# Designing a minibinder for a bacterial thioesterase

A phenylalanine on one helix of bacterial 4-hydroxybenzoyl-CoA thioesterase marks our target site, where a cluster of aromatic rings lies beside the open edge of a beta strand.

The target sequence: MSFTTDITVRFAHVDAAGIVFFPRYFEMVNQTVEEWFEAELGTSFHQLHLEGEHGVPAVRIETDFVKASRLGDRLRFALDVTSIGRSRVDLRIVVSCRGEERVRIRLVVAFVSLEPLQSCPIPDALRAAMEKFLVPQSEPS

The starting binder, 67 residues long: GDREKIYLLDSKIKKGLREGKKVIRAIIVVDLVNGYALVDLYISDGDPEDEEVVKVKIFNPKEILGN

Backbone model:
Amino acid sequence: MSFTTDITVRFAHVDAAGIVFFPRYFEMVNQTVEEWFEAELGTSFHQLHLEGEHGVPAVRIETDFVKASRLGDRLRFALDVTSIGRSRVDLRIVVSCRGEERVRIRLVVAFVSLEPLQSCPIPDALRAAMEKFLVPQSEPS
Amino acid sequence: GDREKIYLLDSKIKKGLREGKKVIRAIIVVDLVNGYALVDLYISDGDPEDEEVVKVKIFNPKEILGN
Repeated sequence: MSFTTDITVRFAHVDAAGIVFFPRYFEMVNQTVEEWFEAELGTSFHQLHLEGEHGVPAVRIETDFVKASRLGDRLRFALDVTSIGRSRVDLRIVVSCRGEERVRIRLVVAFVSLEPLQSCPIPDALRAAMEKFLVPQSEPS
Repeated sequence: GDREKIYLLDSKIKKGLREGKKVIRAIIVVDLVNGYALVDLYISDGDPEDEEVVKVKIFNPKEILGN
């Protein structure tokens, strides 16, 4: 299944022409992952960082900017899990507005300890929760 | 500080954008241990034969990636 959340484009996201400045999509993607954890995975980034001394930083992002988004657009971020490794999770995030595709993102996040900073295995409970969002690989869409 | 690093990335992109080009693709690879990211920006004016790649190294990538 997909996790979805909506983010409305605000002045903080746009350039002088009212078009989303592309790095702002990465901030919105991070927010989407945080909301996914809180809503569906049984933990928050706050709990991971403060209580467990772990984090889920991005280590690779591949993005296609299909069509510009403007101030006031209500963007839907749809998140799917495409692969779950030992410490890394591959995510697909598609950003649309009123059903029209705007951005396609392939994101790799890593489960890490913070001190020392290093990768570590995804806990079994977290892995099981993520598996609910795992989609079949359909490489040539 | 960290906003200055984001502004520097913005400045390099704006040179390409002043020529009527758009960023159509970005690939970002993060080195967590050494605290930097390598960014490949694909810039185009609509002609697939004229696609350009701008390569940038940024420090403190949390400012670009939203923490």

The structures and the effect of every swap are computed by a model, not measured.

That phenylalanine is target Phe22, and binder Ile13, Val23 and Leu41 all rest against it at the start. The binder's first strand runs along the target's, making backbone hydrogen bonds to target Val59, Ile61, Thr63 and Phe65. Each mutant is built on the parent, the best design so far, and compared with it.

Mutant 1. In the binder's first helix, Ile6 to Glu replaces a side chain that only grazes target Arg24. Predicted binding is about the same, and the parent stays. Glu6 finds no lasting partner, which suggests that this position matters little in the starting pose.

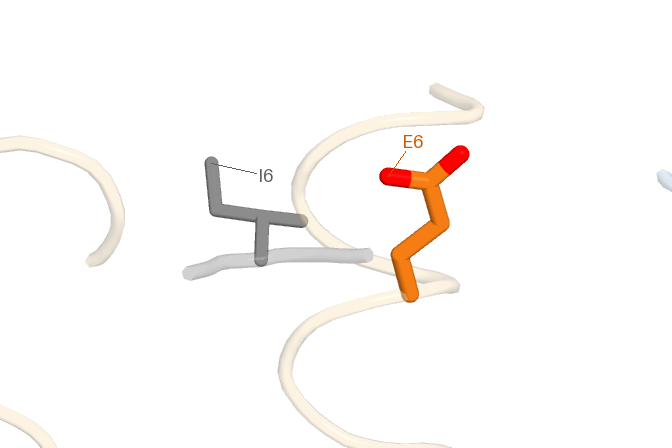
Ile6 to Glu, with the old side chain in gray overlaid on the new in orange; target residues, blue in close-ups, are too distant to draw here. In every panel, a dashed line is a polar contact in that particular model; a bond that most other predictions lack is treated as absent in the text.

Mutant 2. The binder's first strand takes Arg25 to Asn and Val29 to Tyr. Arg25 forms salt bridges with target Glu62 and Asp64, while Val29 lies against target Arg60. The pair is predicted to weaken binding sharply and is dropped. Asn25 hydrogen-bonds to Asp64 and the backbone of target Thr63, and Tyr29 just brushes target Val59. Losing the charge pairing is a plausible cause, though the tyrosine may share the blame.

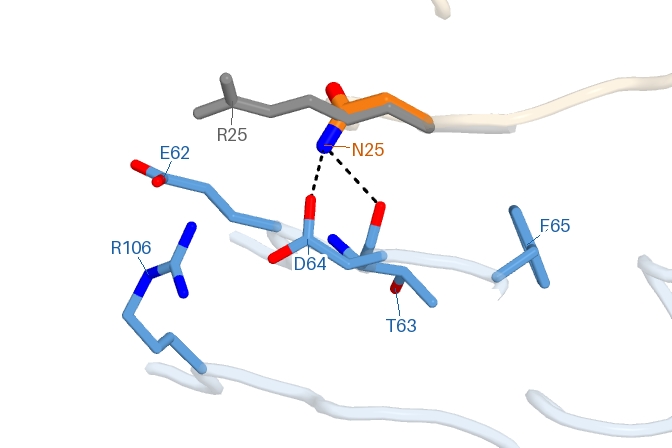
Arg25 to Asn, with target Glu62, Thr63, Asp64, Phe65 and Arg106.

Mutant 3. Ile28 to Val shortens a binder strand residue that touches target Phe26 and pairs with the backbone of target Ile61. The model sees little difference, so the parent stands. Valine loses Phe26 but keeps the backbone bond, apparently the more important contact.

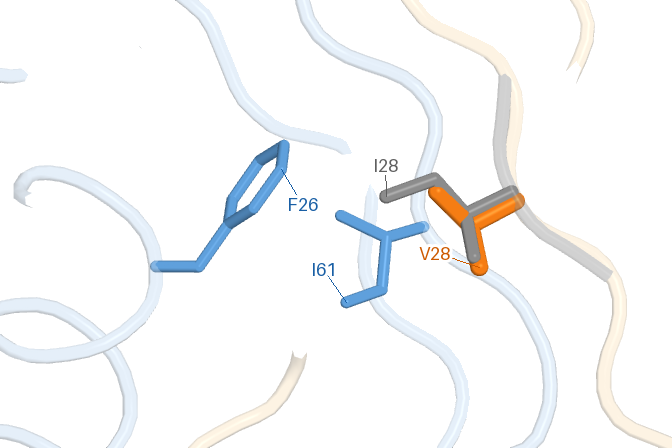
Ile28 to Val beside target Phe26 and Ile61.

Mutant 4. On the binder's second strand, Leu41 to Asn alters a residue resting on target Phe22. This mutant is less likely to bind, by the model, and is set aside. Asn41 makes no stable contact, the binder shifts, and its Val23 and Ala26 lose their aromatic packing. A polar amide is probably a poor substitute for leucine against a ring.

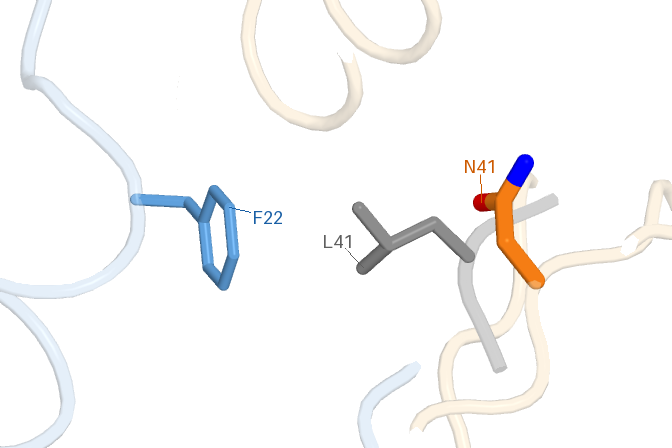
Leu41 to Asn, with target Phe22.

Mutant 5. Ile6 to Lys and Asp10 to Glu change the binder's first helix, where Ile6 skims target Arg24 and Asp10 meets target Phe21. Predicted binding holds level, and neither swap is kept. Neither new side chain settles on the target, so the Phe21 contact seems dispensable in this pose.

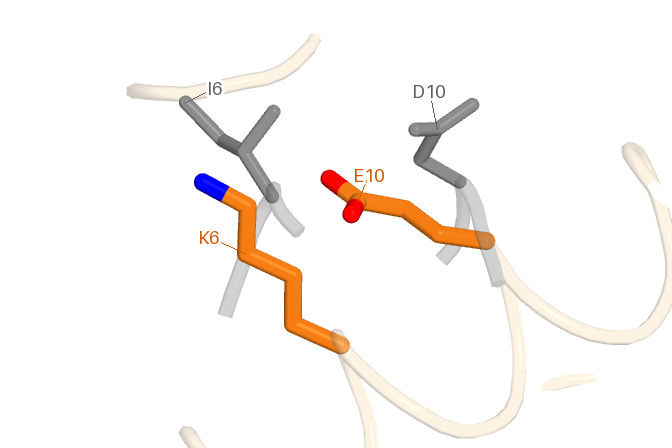
Ile6 to Lys and Asp10 to Glu, old binder overlaid on the new pose, with no target residue in range.

Mutant 6. Ile28 to Pro returns to the binder residue that contacts target Phe26 and the Ile61 backbone. The swap is predicted to impair binding severely and is rejected. The model cannot place this binder with confidence. Proline lacks a backbone amide hydrogen and fits strands poorly, so it likely breaks the pairing that valine preserves.

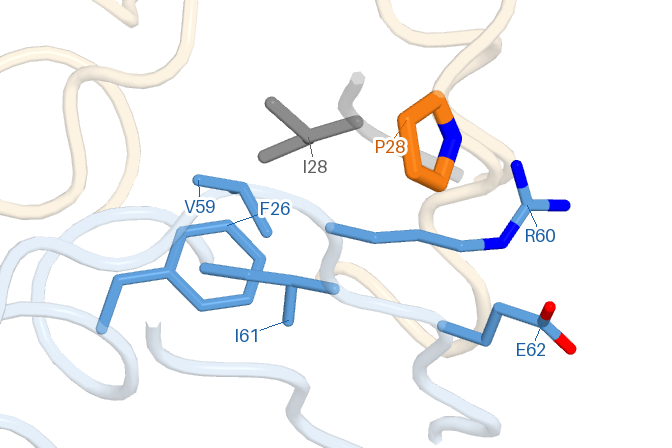
Ile28 to Pro, overlaid on the parent's pose, with target Phe26 and Val59 through Glu62.

Mutant 7. Ile13 to Lys puts a charge where the binder's first helix touches target Phe22. Modelled binding hardly moves, and the parent remains. Lys13 has no steady contact, while neighboring Lys14 now reaches target Asp15, perhaps offsetting the loss.

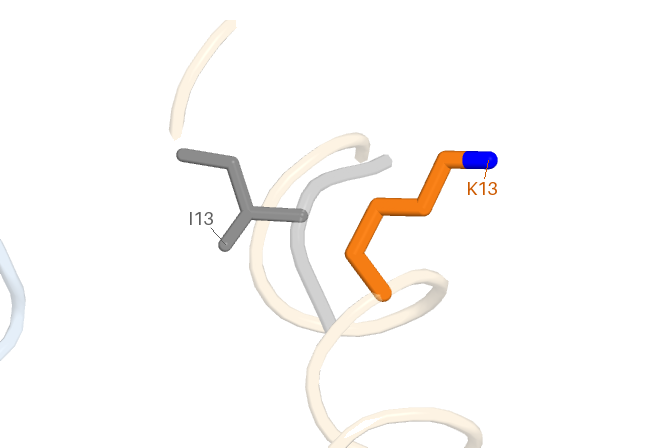
Ile13 to Lys, old binder overlaid on the new pose, with no target residue near enough to draw.

Mutant 8. The binder takes Arg25 to Glu, Leu32 to Thr and Glu63 to Arg. Arg25 bridges to target Glu62 and Asp64, Leu32 sits in a loop against target Pro57 and Val59, and Glu63 in the second helix grazes target Glu27. By the model, this mutant is far less likely to bind, and it is discarded. There is no reliable pose to inspect. A glutamate facing two acids could well be repelled, but no swap is tested alone.

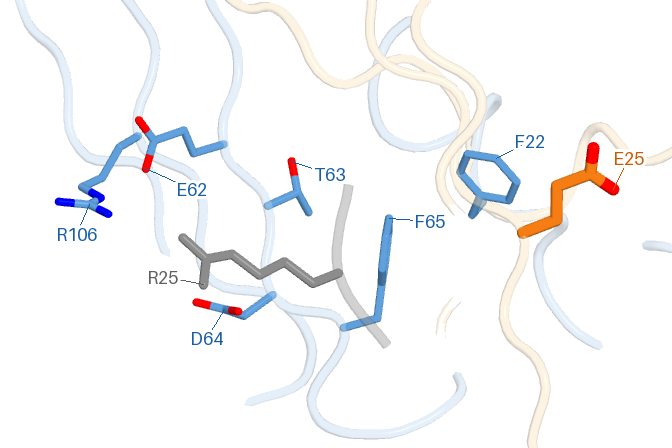
Arg25 to Glu, overlaid on the parent's pose, with target residues including Glu62, Asp64 and Arg106.

Mutant 9. Leu41 to Asn is joined by Leu65 to Arg in the binder's second helix. The leucines contact target Phe22 and Ile61, respectively. Together the swaps are predicted to weaken binding, so the parent stays. Both contacts vanish and the pose shifts much as in mutant 4, suggesting that Asn41 could explain the result by itself.

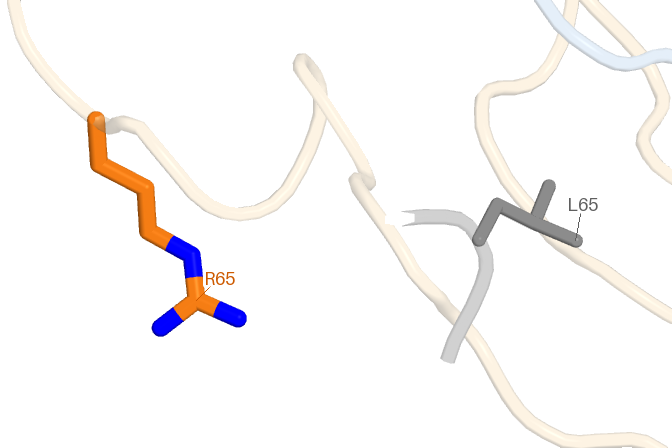
Leu65 to Arg, old binder overlaid on the new pose, with no target residue in range.

Mutant 10. Leu65 to Tyr places a ring at the binder position touching target Ile61. Predicted binding is essentially unchanged, and leucine stays. Tyr65 gives up that packing, while its backbone hydrogen-bonds to target Asn30, possibly an even trade.

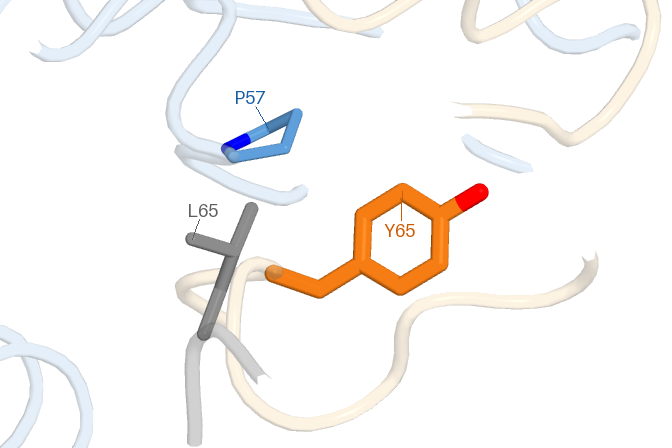
Leu65 to Tyr near target Pro57, old binder overlaid on the new pose.

Mutant 11. Ile24 to Phe, Ala26 to Met and Leu65 to Glu come together. Binder Ile24 and Ala26 pair with the backbones of target Phe65 and Thr63; Ala26 also touches Phe65, and Leu65 touches target Ile61. The combination is predicted to strengthen binding greatly and becomes the parent. The backbone bonds survive, Phe24 leans on Phe65, and Met26 reaches target Phe22, Phe26 and Phe65. The Glu65 backbone bonds to target Asn30. Elsewhere, binder Ile6 gains target Phe21 and Phe22, Val23 loses its packing, and Arg25 loses its bridge to target Glu62. The larger nonpolar side chains probably fill the aromatic cluster better, though neither can be credited separately.

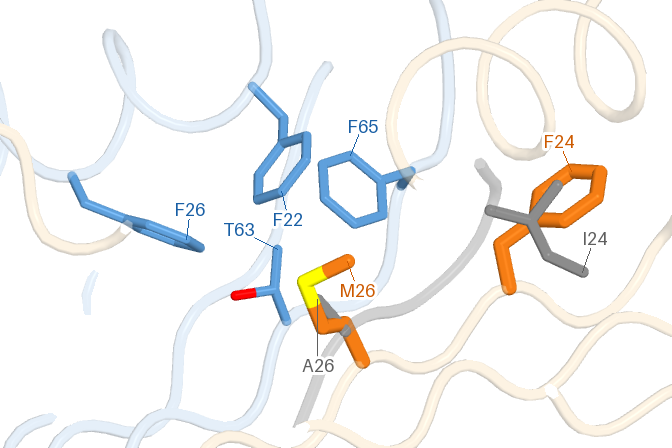
Ala26 to Met and Ile24 to Phe among target Phe22, Phe26, Thr63 and Phe65.

Mutant 12. The new parent receives Ile6 to Leu, Asp10 to Tyr and Val29 to Trp. Ile6 now covers target Phe21, Phe22 and Pro23. Asp10 touches both rings and bonds to the Phe22 backbone, close to the like charge of target Asp15, while Val29 meets target Arg60. The trio is predicted to impair binding and is dropped. Tyr10 hydrogen-bonds to Asp15 and the backbone of target Ile19, and Trp29 keeps Arg60. However, Leu6 scarcely reaches the rings, and binder Lys14 loses its bonds to the target backbone. Those losses may outweigh the tyrosine's new contacts.

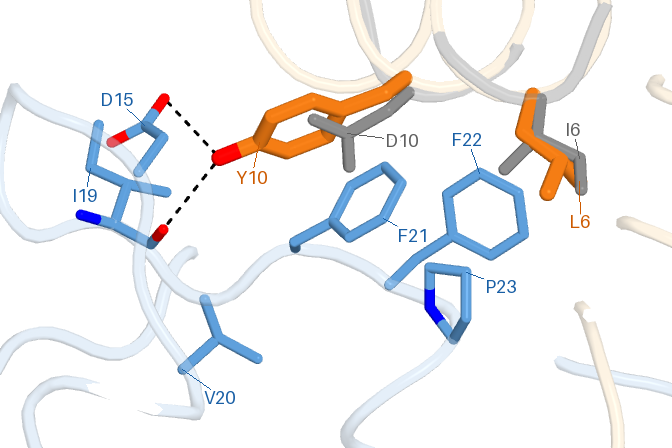
Asp10 to Tyr and Ile6 to Leu, with target Asp15 and Ile19 through Pro23.

Mutant 13. The binder swaps are Ile6 to Phe, Leu9 to Tyr and Glu65 to Tyr. Ile6 and Leu9 both lie against target Phe22, and the Glu65 backbone bonds to target Asn30. The model makes this mutant much less likely to bind, so the parent holds. The pose shifts, Phe6 and Tyr9 make no lasting contact, and Tyr65 meets target Pro57. Since Tyr65 is tolerated in mutant 10, the likelier problem is bulky rings dislodging the first helix.

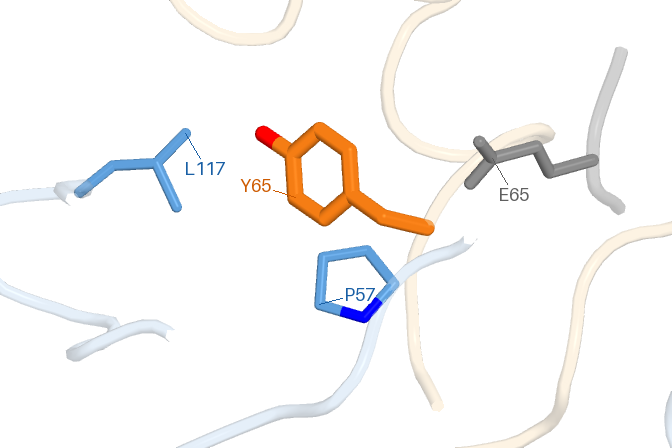
Glu65 to Tyr with target Pro57 and Leu117, old binder overlaid on the new pose.

Mutant 14. Leu17 to Ala and Ile64 to Leu alter the binder's first and second helices. Leu17 rests on target Lys67 and Ala68, and Ile64 on target Phe22. These swaps are predicted to weaken binding substantially and are not kept. Neither replacement holds its contacts, and binder Leu9 also leaves Phe22. Reach and shape may both matter, but their shares cannot be separated.

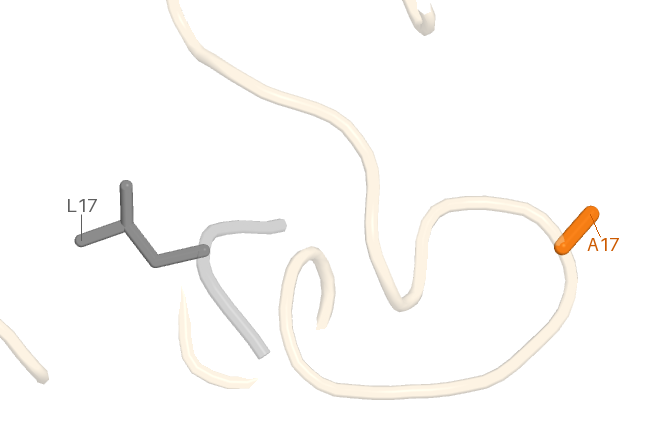
Leu17 to Ala, old binder overlaid on the new pose, with no target residue close enough to show.

Mutant 15. Glu65 to Leu restores the binder's original residue at a position whose backbone bonds to target Asn30. It is predicted to improve binding, giving a new parent. Leu65 keeps that bond and adds packing against target Phe26 and Ile61, a nonpolar patch that presumably suits it better than a charge. Mutant 11 thus appears to advance despite its glutamate.

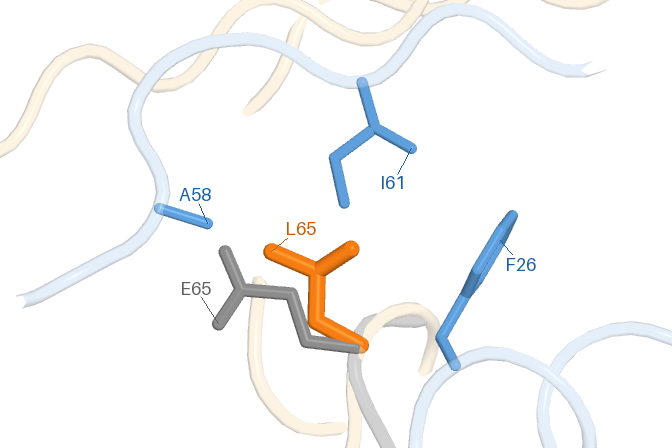
Glu65 to Leu beside target Phe26, Ala58 and Ile61.

Mutant 16. Leu17 to Arg accompanies Val23 to Thr. Binder Leu17 touches target Lys67 and Ala68, whereas Val23 no longer has a steady partner. This mutant is more likely to bind, by the model, and becomes the parent. Arg17 retains both contacts and adds a hydrogen bond to the backbone of target Phe65, although binder Ile13 loses target Phe22 and Lys14 loses its bond to target Ile19. Arginine's long stem and polar tip may explain the gain. Thr23 stays off the target but could help indirectly.

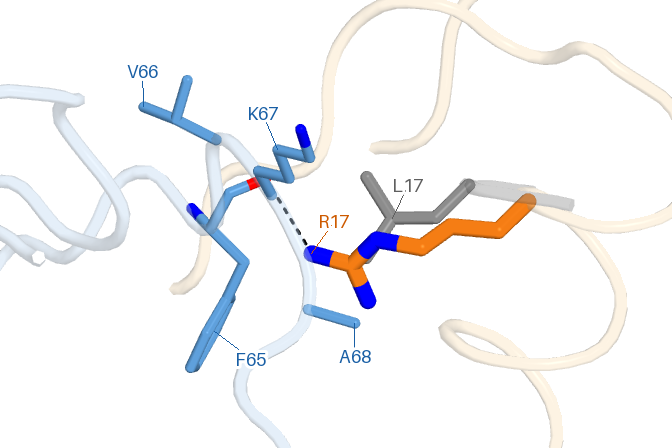
Leu17 to Arg, with target Phe65, Val66, Lys67 and Ala68.

Mutant 16 is the best design overall, with a confidently modelled interface and far better predicted binding than the start. It carries Leu17 to Arg, Val23 to Thr, Ile24 to Phe and Ala26 to Met.

Its sequence: GDREKIYLLDSKIKKGRREGKKTFRMIIVVDLVNGYALVDLYISDGDPEDEEVVKVKIFNPKEILGN

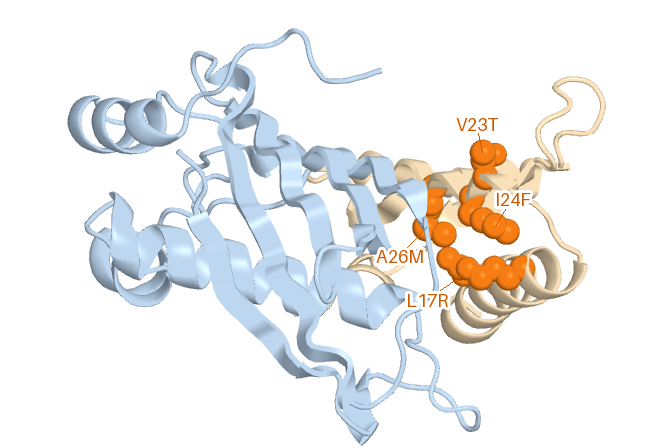
The final complex, with the target pale blue, the binder pale orange and side chains that differ from the start as orange spheres.

The predictions favor a binder strand whose positions 24, 26, 28 and 30 pair with the target backbone from Phe65 to Val59. Large nonpolar residues at 24 and 26, tested together, suit the aromatic cluster, while either isoleucine or valine serves at 28. Arginine at 25 complements target Asp64.

Around that strand, the model favors aliphatic side chains at binder positions 6, 9 and 64 against target Phe22, leucine at 65 against target Ile61, and a long side chain at 17 that can both pack and donate a hydrogen bond. It disfavors proline at 28, asparagine at 41 and glutamate at 65. On the less certain evidence of combined swaps, it also argues against removing the positive charge at 25, shortening residue 17, or crowding the first helix with aromatic rings.